The target is acyl carrier protein.

Target sequence: MDIFEKVKQIIVDQLGVDEEEVTMETSFEDLNADSLDIVELIMALEEEFELEIPDEDAEKITTVADAVEYIKNRV

Starting antibody Fv, numbered sequentially along each chain: VH: EVQLVESGGGLVQPGGSLRLSCAASGFTSSTPKPHWVRQAPGKGLEWVARINSNLGIINYADSVKGRFTISADTSKNTAYLQMNSLRAEDTAVYYCARFGYARSRRKTEYWGQGTLVTVSS VL: DIQMTQSPSSLSASVGDRVTITCRASQDIGSALAWYQQKPGKAPKLLIYSASRLQSGVPSRFSGSGSGTDFTLTISSLQPEDFATYYCQQTYNQPLTFGQGTKVEIK

This is the structural model for those sequences.
Amino acid sequence: MDIFEKVKQIIVDQLGVDEEEVTMETSFEDLNADSLDIVELIMALEEEFELEIPDEDAEKITTVADAVEYIKNRV
Amino acid sequence: EVQLVESGGGLVQPGGSLRLSCAASGFTSSTPKPHWVRQAPGKGLEWVARINSNLGIINYADSVKGRFTISADTSKNTAYLQMNSLRAEDTAVYYCARFGYARSRRKTEYWGQGTLVTVSS
Amino acid sequence: DIQMTQSPSSLSASVGDRVTITCRASQDIGSALAWYQQKPGKAPKLLIYSASRLQSGVPSRFSGSGSGTDFTLTISSLQPEDFATYYCQQTYNQPLTFGQGTKVEIK
Repeated sequence: MDIFEKVKQIIVDQLGVDEEEVTMETSFEDLNADSLDIVELIMALEEEFELEIPDEDAEKITTVADAVEYIKNRV
Repeated sequence: EVQLVESGGGLVQPGGSLRLSCAASGFTSSTPKPHWVRQAPGKGLEWVARINSNLGIINYADSVKGRFTISADTSKNTAYLQMNSLRAEDTAVYYCARFGYARSRRKTEYWGQGTLVTVSS
Repeated sequence: DIQMTQSPSSLSASVGDRVTITCRASQDIGSALAWYQQKPGKAPKLLIYSASRLQSGVPSRFSGSGSGTDFTLTISSLQPEDFATYYCQQTYNQPLTFGQGTKVEIK
């Protein structure tokens, strides 16, 4: 399973960005995501990966790598 | 109307096999992400297995690894639990469940009615 | 796997009583905890999610509290339909494990 590729597809779908903009080093700020965009992105990740992401943990997820590593540890 | 319906339970001897089905209906979208949860008579809930086909993930409880196999047929919106080498301790009501998350609104969650598996000489 | 331990295993109570059930996780799970009610012969019913959020259609006499490792389900004034078995479930890590249950019986 390639978690990065799944996370990338969710980001592309949710934020309307090009796939080439999304790398492990990319931040959500780099993609011009506002606070509502981040909430909706976290919700999409929870649904896809069947995880509850507490608000405390969600605050720490600011880059694509953060999301990928968080998910790897809990699926 | 979302519905999960289990079937395939019954009486079987130790060492035997059964296949359970979980038919899903009424979903407006999504890939099935079924879990099997069982409950022995007079006992608590025990998670058994899950499949997420989009992620390529299958997990089993240690108590059933190597004996049970979970699978899904997305064209039929149906999940299966193949149970081999059954033991008396596998006697339980088996529930099919789907655990969803909608953190800003309300949690979506579905359970079937359960199907009874009895393993007895 | 995260182990969930409920207390007590059973209790006897009268209609109108305040009932408290606790659940302890083997590690910090933040607020990722659900509470279920189950009556004989029925599937479990979700009451509380995210430790304290009331599911739609559940009476307000049910409440949940806690975070980290210690959680509480409270029924402020027990009603006849509340005699059931209650389960906690952690929703933090797969697999989504359950506590062993607490049976609430008529005194």

All structures and outcomes here reflect a model's prediction of the interface, and none is a laboratory measurement.

Round 1 makes heavy Y101S and light A32V. Here is what the pair does to this binder: predicted affinity falls sharply. In the starting design, which is the first reference, heavy Tyr101 (CDR-H3) and light Ala32 (CDR-L1) both rest against target Glu52. The variant cannot be placed reliably on the target. Losing the broad tyrosine ring is a plausible cause, though neither substitution is tested alone.

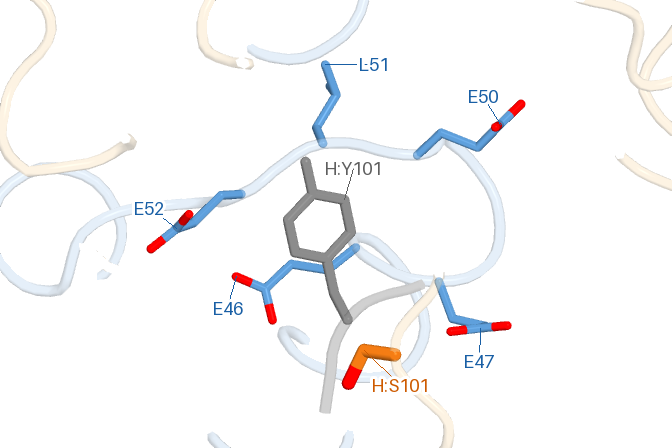
Heavy Y101S laid onto the earlier pose near target Glu50, Leu51 and Glu52, with the old side chain gray, the new one orange and target residues blue. Here and below, any dashes link polar atoms that lie close in one sampled model; only those that persist from model to model count as bonds in the text.

Round 2 makes heavy R50E and light Y92R. Against the target, this variant is predicted to perform far worse than the reference. Heavy Arg50 (CDR-H2) forms a salt bridge with target Glu50, while light Tyr92 (CDR-L3) lies against target Pro54 and Arg74 and hydrogen-bonds to Asp57 and Arg74. No dependable pose emerges for the variant. Each substitution could put like charges together, at target Glu50 and Arg74 respectively.

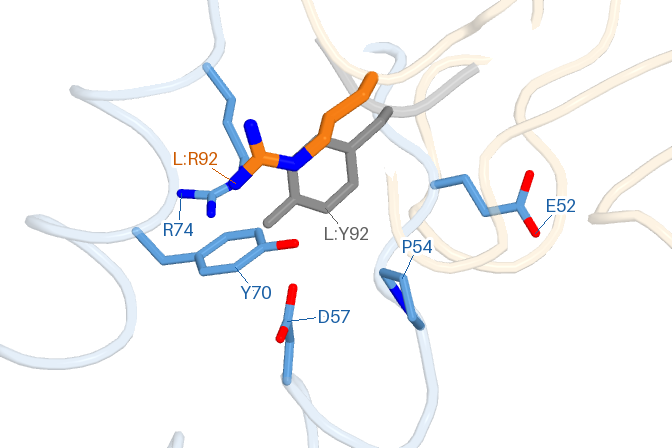
Light Y92R laid onto the earlier pose near target Pro54, Asp57 and Arg74.

Round 3 makes heavy Y101N and light A32R. With these, modelled binding comes out much weaker than for the reference. Both original residues lean on target Glu52, and the variant's placement is again uncertain. Arginine might seem to suit a glutamate, but it may be too bulky here, or unable to make up for the missing ring.

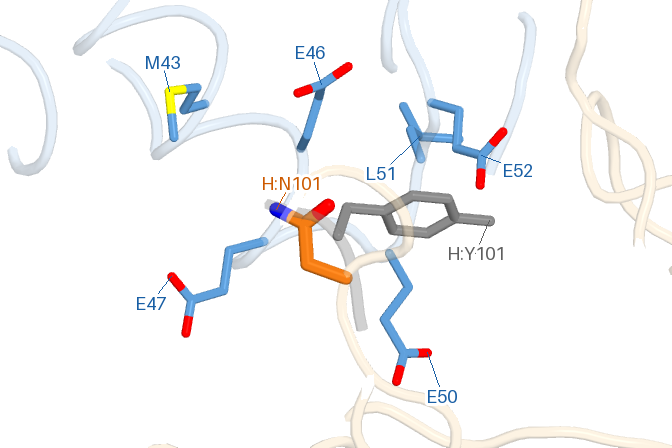
Heavy Y101N near target Glu50, Leu51 and Glu52.

Round 4 makes heavy R50T and N52G, both in CDR-H2. Judged against the reference, they confer diminished predicted binding. The salt bridge from heavy Arg50 to target Glu50 shrinks to a faint touch from threonine. Glycine loses heavy Asn52's hydrogen bonds to target Glu50 and the Glu48 backbone. Neighbouring contacts rearrange, including new ones to target Phe49, but apparently do not repay the lost polar partners.

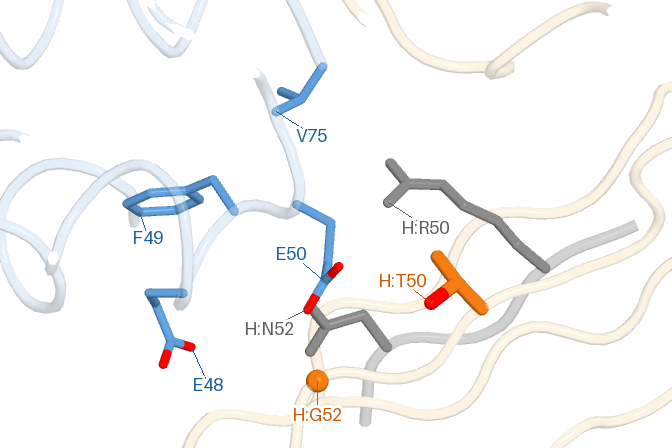
Heavy R50T and N52G near target Glu48, Phe49 and Glu50.

Round 5 makes heavy N54Q and light S31L. The computed binding call is greatly weakened relative to the reference. Heavy Asn54 (CDR-H2) has a backbone hydrogen bond to target Lys6, and light Ser31 (CDR-L1) only grazes target Glu52 and Pro54. The variant has no reliable pose, and these modest contacts do not explain so large a drop.

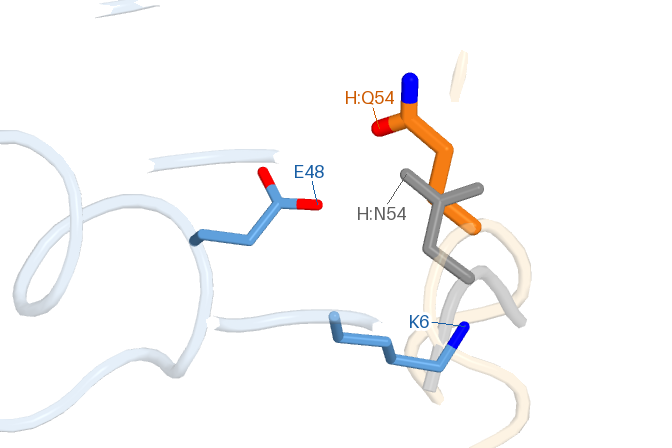
Heavy N54Q near target Lys6 and Glu48.

Round 6 makes heavy P32R, K33S and S104G with light Q94F. So, this variant versus the reference: it is predicted to bind tighter, and all four substitutions carry forward. In CDR-H1, heavy Lys33 lay against target Glu50 and hydrogen-bonded to the Glu47 backbone. Ser33 instead hydrogen-bonds to target Glu50 through both backbone and side chain, a good arrangement for holding a carboxylate. Heavy Arg32 newly brushes target Glu50, and heavy Gly104 (CDR-H3), like the serine before it, barely reaches target Met43.

Light Phe94 (CDR-L3) gives up glutamine's hydrogen bonds to target Glu50 and Arg74 and sits loosely by Arg74 and Val75. Light Tyr92 gains a backbone hydrogen bond to target Arg74, while heavy Asn52, heavy Asn54 and light Thr91 lose bonds involving the backbone. Heavy Ser33 is an appealing explanation, but the credit belongs to the set.

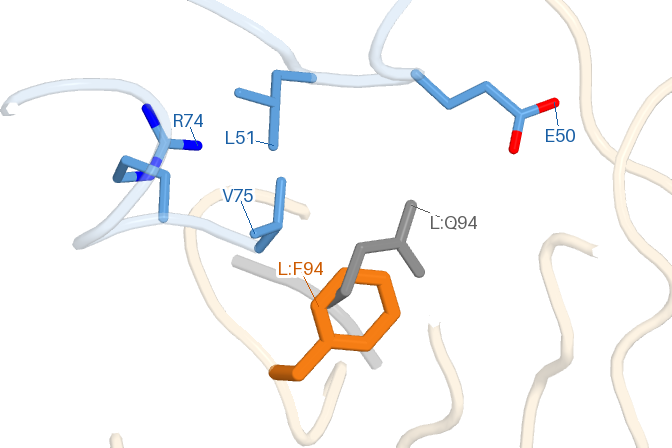
Light Q94F near target Glu50, Arg74 and Val75.

Round 7 makes heavy I57V and light S31D. The pair raises this binder's predicted affinity, and the variant becomes the reference. Heavy Ile57 (CDR-H2) touched target Met1 and Val75, and the smaller valine keeps only the hydrophobic contact with Val75. Light Asp31 still skims target Pro54 but no longer Glu52. The contacts do not explain the gain.

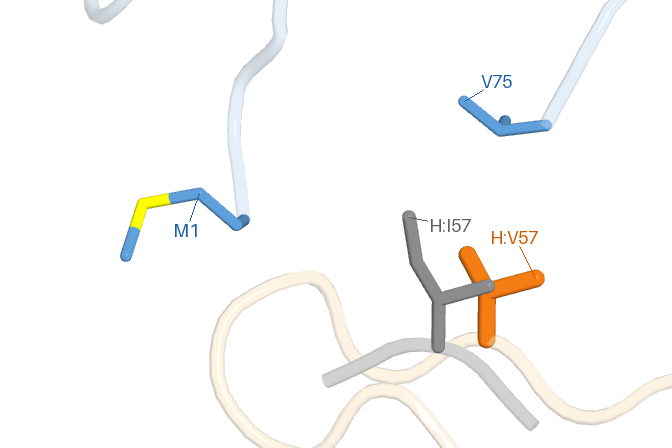
Heavy I57V near target Met1 and Val75.

Round 8 makes heavy R106T and light N93L. The variant is expected to perform worse than the reference. Heavy position 106 (CDR-H3) has no lasting target contact with either residue. Light Asn93 (CDR-L3) hydrogen-bonds to target Arg74, whereas leucine can only lie against it. Light Asp31 also ends up close to target Glu52, a potentially repulsive pairing.

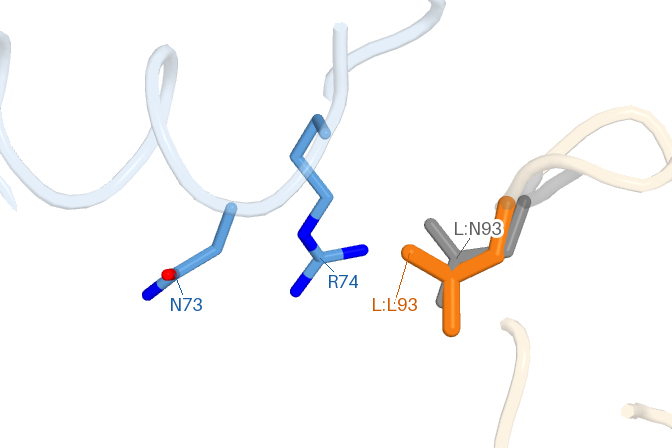
Light N93L near target Asn73 and Arg74.

Round 9 makes heavy R106T and light R53S (CDR-L2). With these, predicted binding comes out weaker than for the reference. Neither position holds a steady target contact before or after, but light Asp31 again approaches target Glu52. Removing arginines may cost long-range attraction to this acidic target, which would also fit round 8.

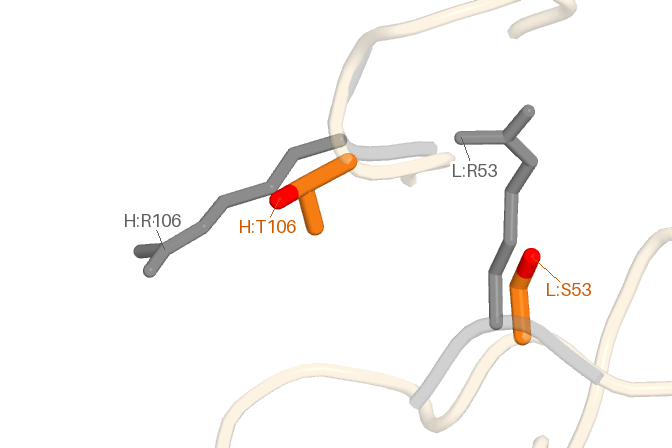
Heavy R106T and light R53S, with no target residue close enough to draw.

Round 10 makes heavy L55I and R105V with light I29Y and Y92R. Judged against the reference, they confer greatly diminished binding in the model. Heavy Leu55 (CDR-H2) nestles against target Lys6 and Phe49, and light Tyr92 spans target Pro54, Asp57 and Arg74. Heavy Arg105 (CDR-H3) only grazes target Met43, as light Ile29 (CDR-L1) does target Pro54. The variant finds no trustworthy pose. Light Y92R, shared with round 2, is a suspect but is not isolated.

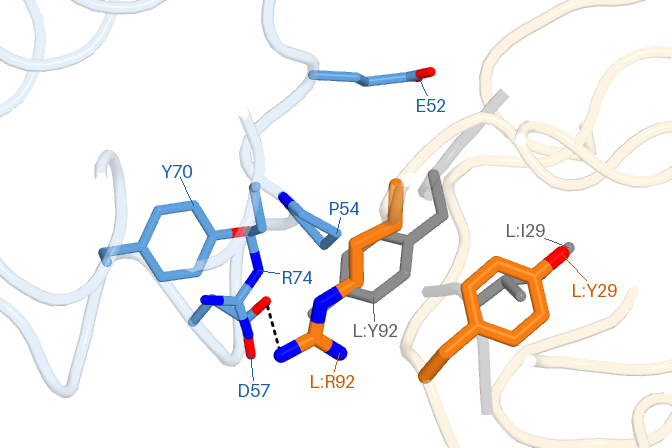
Light Y92R and I29Y near target Pro54, Asp57 and Arg74.

Round 11 makes heavy N54T and R103K. The predicted binding call is weakened relative to the reference. Heavy Asn54 now hydrogen-bonds to target Glu48, while threonine merely brushes target Met1 and Lys6. In CDR-H3, lysine trades arginine's light touch on target Met43 for one on Glu47. Heavy Tyr101 gains a hydrogen bond to target Glu52, but light Asp31 nears that same carboxylate, which may offset it.

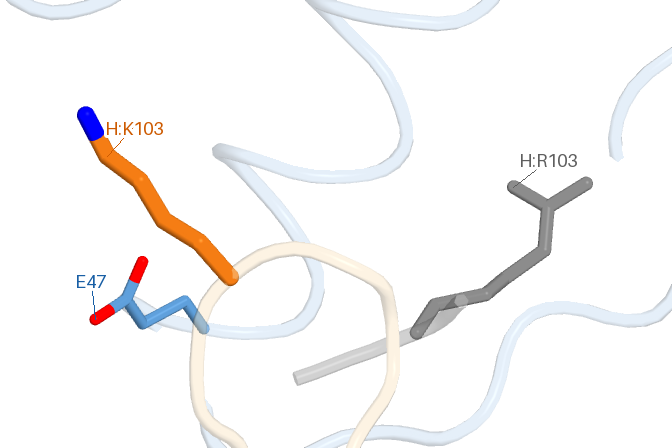
Heavy R103K near target Glu47, with the old binder laid onto the new pose.

Round 12 makes heavy R32H and light T91G. The variant and the reference are predicted to bind about the same, so the reference stays. Heavy position 32 just reaches target Glu50 with either residue. Light Thr91 (CDR-L3) hydrogen-bonds to target Glu52, while glycine only skims Glu52 and Arg74. That bond seems dispensable, at least alongside the histidine.

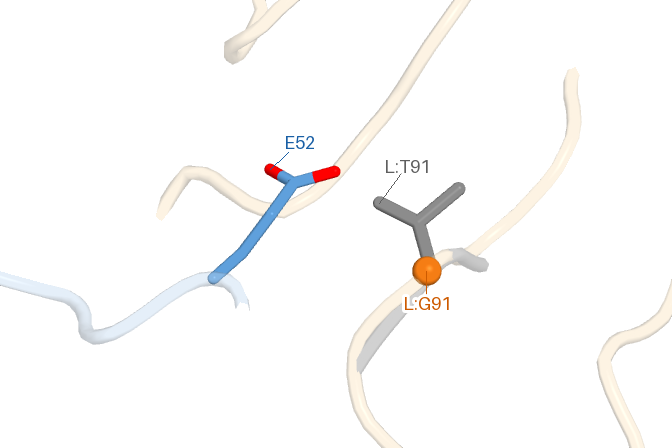
Light T91G near target Glu52.

Round 13 makes heavy A102N and light A32V. Together they raise predicted affinity, and both enter the reference. Heavy position 102 (CDR-H3) makes no steady target contact either way. Light Val32 keeps alanine's contact with target Glu52 and also reaches Pro54, whose nonpolar ring suits a small branched side chain. This packing may account for the gain. The same valine appears in round 1, which points suspicion there toward heavy Y101S, although the background differs.

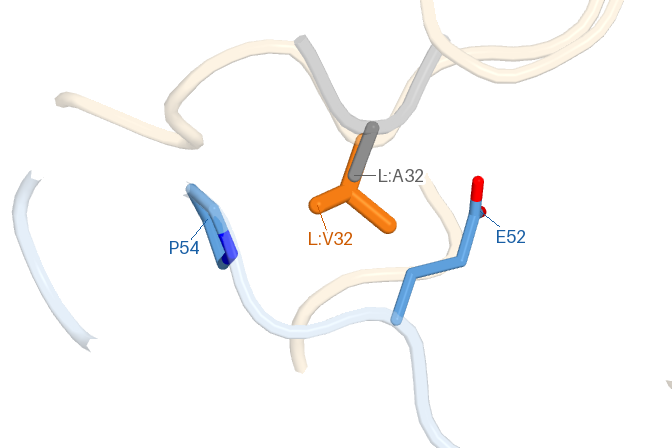
Light A32V near target Glu52 and Pro54.

Round 14 makes light Y92W and N93Q. Against the target, the variant is predicted to perform far worse than the reference. Light Trp92 retains tyrosine's packing on target Pro54 and Arg74 and the backbone hydrogen bond to Arg74, but loses both the packing and the hydrogen bond at Asp57. Light Gln93 loses asparagine's faint contact with target Asn73 and Arg74, and heavy Tyr101 slips off target Glu50. An aromatic ring alone seems insufficient, with tyrosine's hydroxyl probably mattering too.

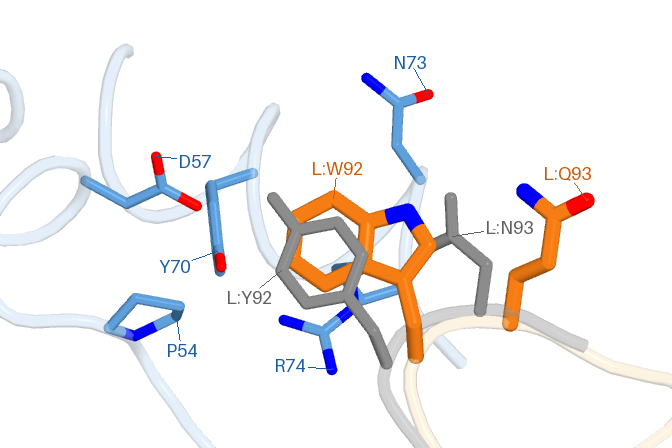
Light Y92W and N93Q near target Pro54, Asp57 and Arg74.

Round 15 makes heavy R103L and light N93Y. With these, computed binding comes out about equal to the reference, and neither is kept. Heavy Arg103 now packs against target Met43, whereas leucine only grazes Met43 and Glu47. Light Tyr93 settles against target Arg74 more fully than asparagine does. Heavy Arg105 gains contact with target Glu46 as heavy Tyr101 loses target Glu50, so gains and losses may cancel.

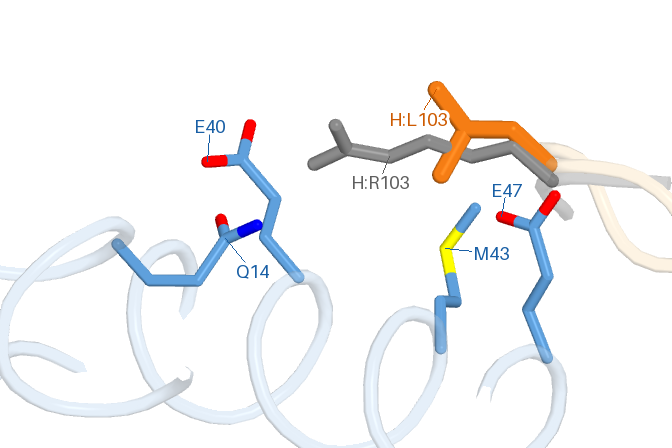
Heavy R103L near target Met43 and Glu47.

Round 16 makes heavy Y101R with light D28N, G30L and Y49R. Judged against the reference, they confer diminished predicted binding. Heavy Tyr101 covers target Glu50 and Leu51, while arginine turns to a salt bridge with target Glu47. In CDR-L1, light Asn28 removes a like-charge pairing with target Glu56, and light Leu30 packs against target Pro54 and Glu56, which glycine hardly reached. Light framework position 49 stays out of contact. The apparent gains may be outweighed by the lost ring and by light Asp31 nearing target Glu52.

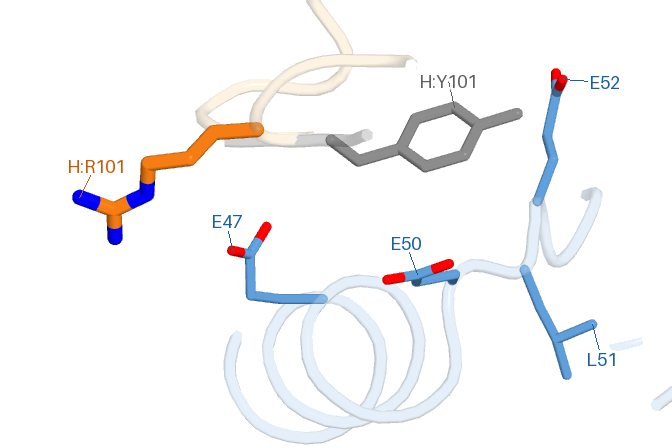
Heavy Y101R near target Glu47, Glu50 and Leu51.

Round 17 makes heavy N54S and light G30T. The modelled binding call is greatly weakened relative to the reference. Heavy Ser54 skims target Met1 and Lys6 just as asparagine does here, and light Thr30 firms up glycine's slight contact with target Pro54. Elsewhere, heavy Leu55 loses target Val75, heavy Tyr101 loses target Glu50, and light Asp31 approaches target Glu52. Asparagine and glycine both tolerate unusual backbone angles, so replacing them may disturb the loops.

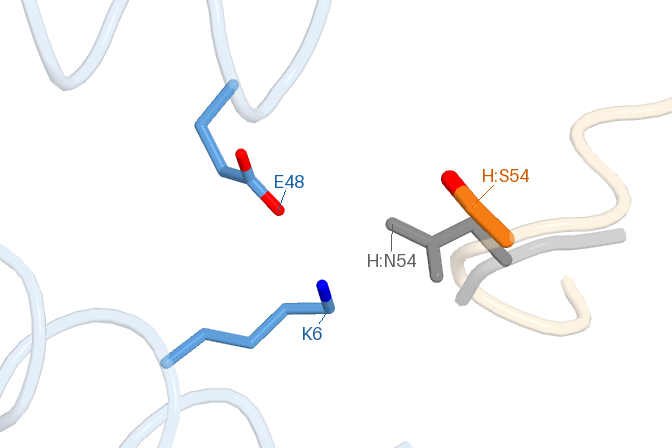
Heavy N54S near target Lys6 and Glu48.

Round 18 makes heavy R103N and G104R. The variant is expected to bind about as well as the reference, which stays. Heavy Asn103 trades arginine's packing on target Met43 for slight contact with Glu46 and Glu47. Heavy Arg104 only brushes target Glu46, where glycine brushed Met43 and Glu46, and heavy Tyr101 loses target Glu50. Shifting the arginine by one position preserves charge, which may explain the tolerance.

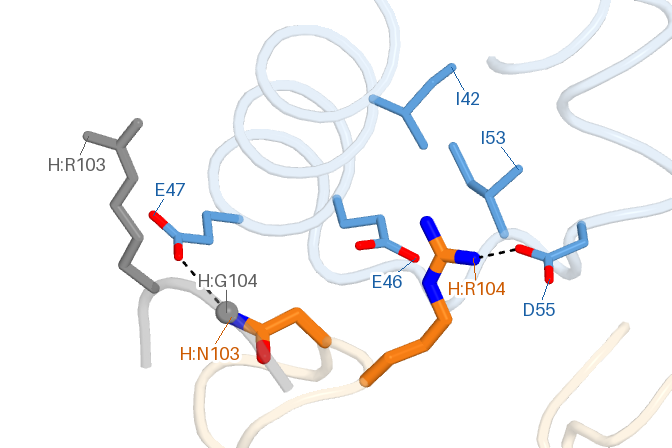
Heavy G104R and R103N near target Glu46 and Glu47, with the old binder laid onto the new pose.

The best design is the round 13 variant, predicted to bind far better than the start and with a confidently modelled interface. It carries heavy P32R, K33S, I57V, A102N and S104G, and light S31D, A32V and Q94F.

Final sequence: VH: EVQLVESGGGLVQPGGSLRLSCAASGFTSSTRSPHWVRQAPGKGLEWVARINSNLGVINYADSVKGRFTISADTSKNTAYLQMNSLRAEDTAVYYCARFGYNRGRRKTEYWGQGTLVTVSS VL: DIQMTQSPSSLSASVGDRVTITCRASQDIGDVLAWYQQKPGKAPKLLIYSASRLQSGVPSRFSGSGSGTDFTLTISSLQPEDFATYYCQQTYNFPLTFGQGTKVEIK

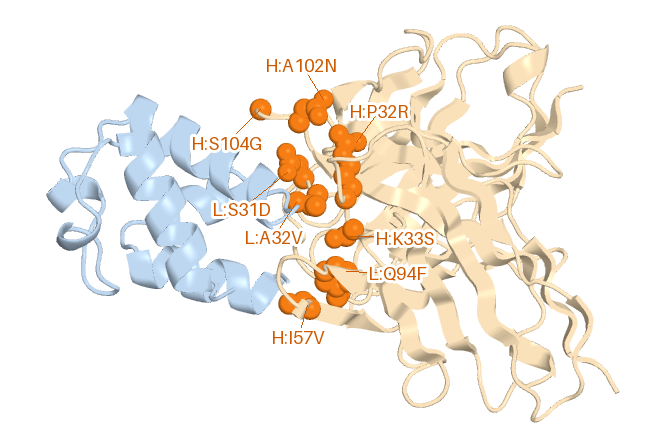
The final complex, with the target pale blue, the binder pale orange and side chains that differ from the start as orange spheres.

The predictions favor a binder that meets the target's Glu50 to Pro54 loop with hydrogen-bond donors and close packing. Heavy Ser33 and light Ser50 supply hydroxyls for target Glu50 and Glu52, heavy Tyr101 lays a ring over target Glu50 and Leu51, and light Val32 fits against target Glu52 and Pro54. Light position 92 favors tyrosine, which packs on target Pro54 and Arg74 while hydrogen-bonding to Asp57. Hydrophobic heavy Leu55, heavy Val57 and light Phe94 gather around target Val75. Heavy positions 32, 103 and 104 and light position 91 look more permissive.

Because substitutions always come in groups, the cautions are inferences. The predictions disfavor replacing heavy Tyr101, light Tyr92, heavy Arg50, heavy Asn54 or light Gly30, and removing heavy Arg106. They also disfavor changes that bring light Asp31 close to target Glu52. An added salt bridge or hydrophobic contact does not appear to make up for disturbing the tyrosines.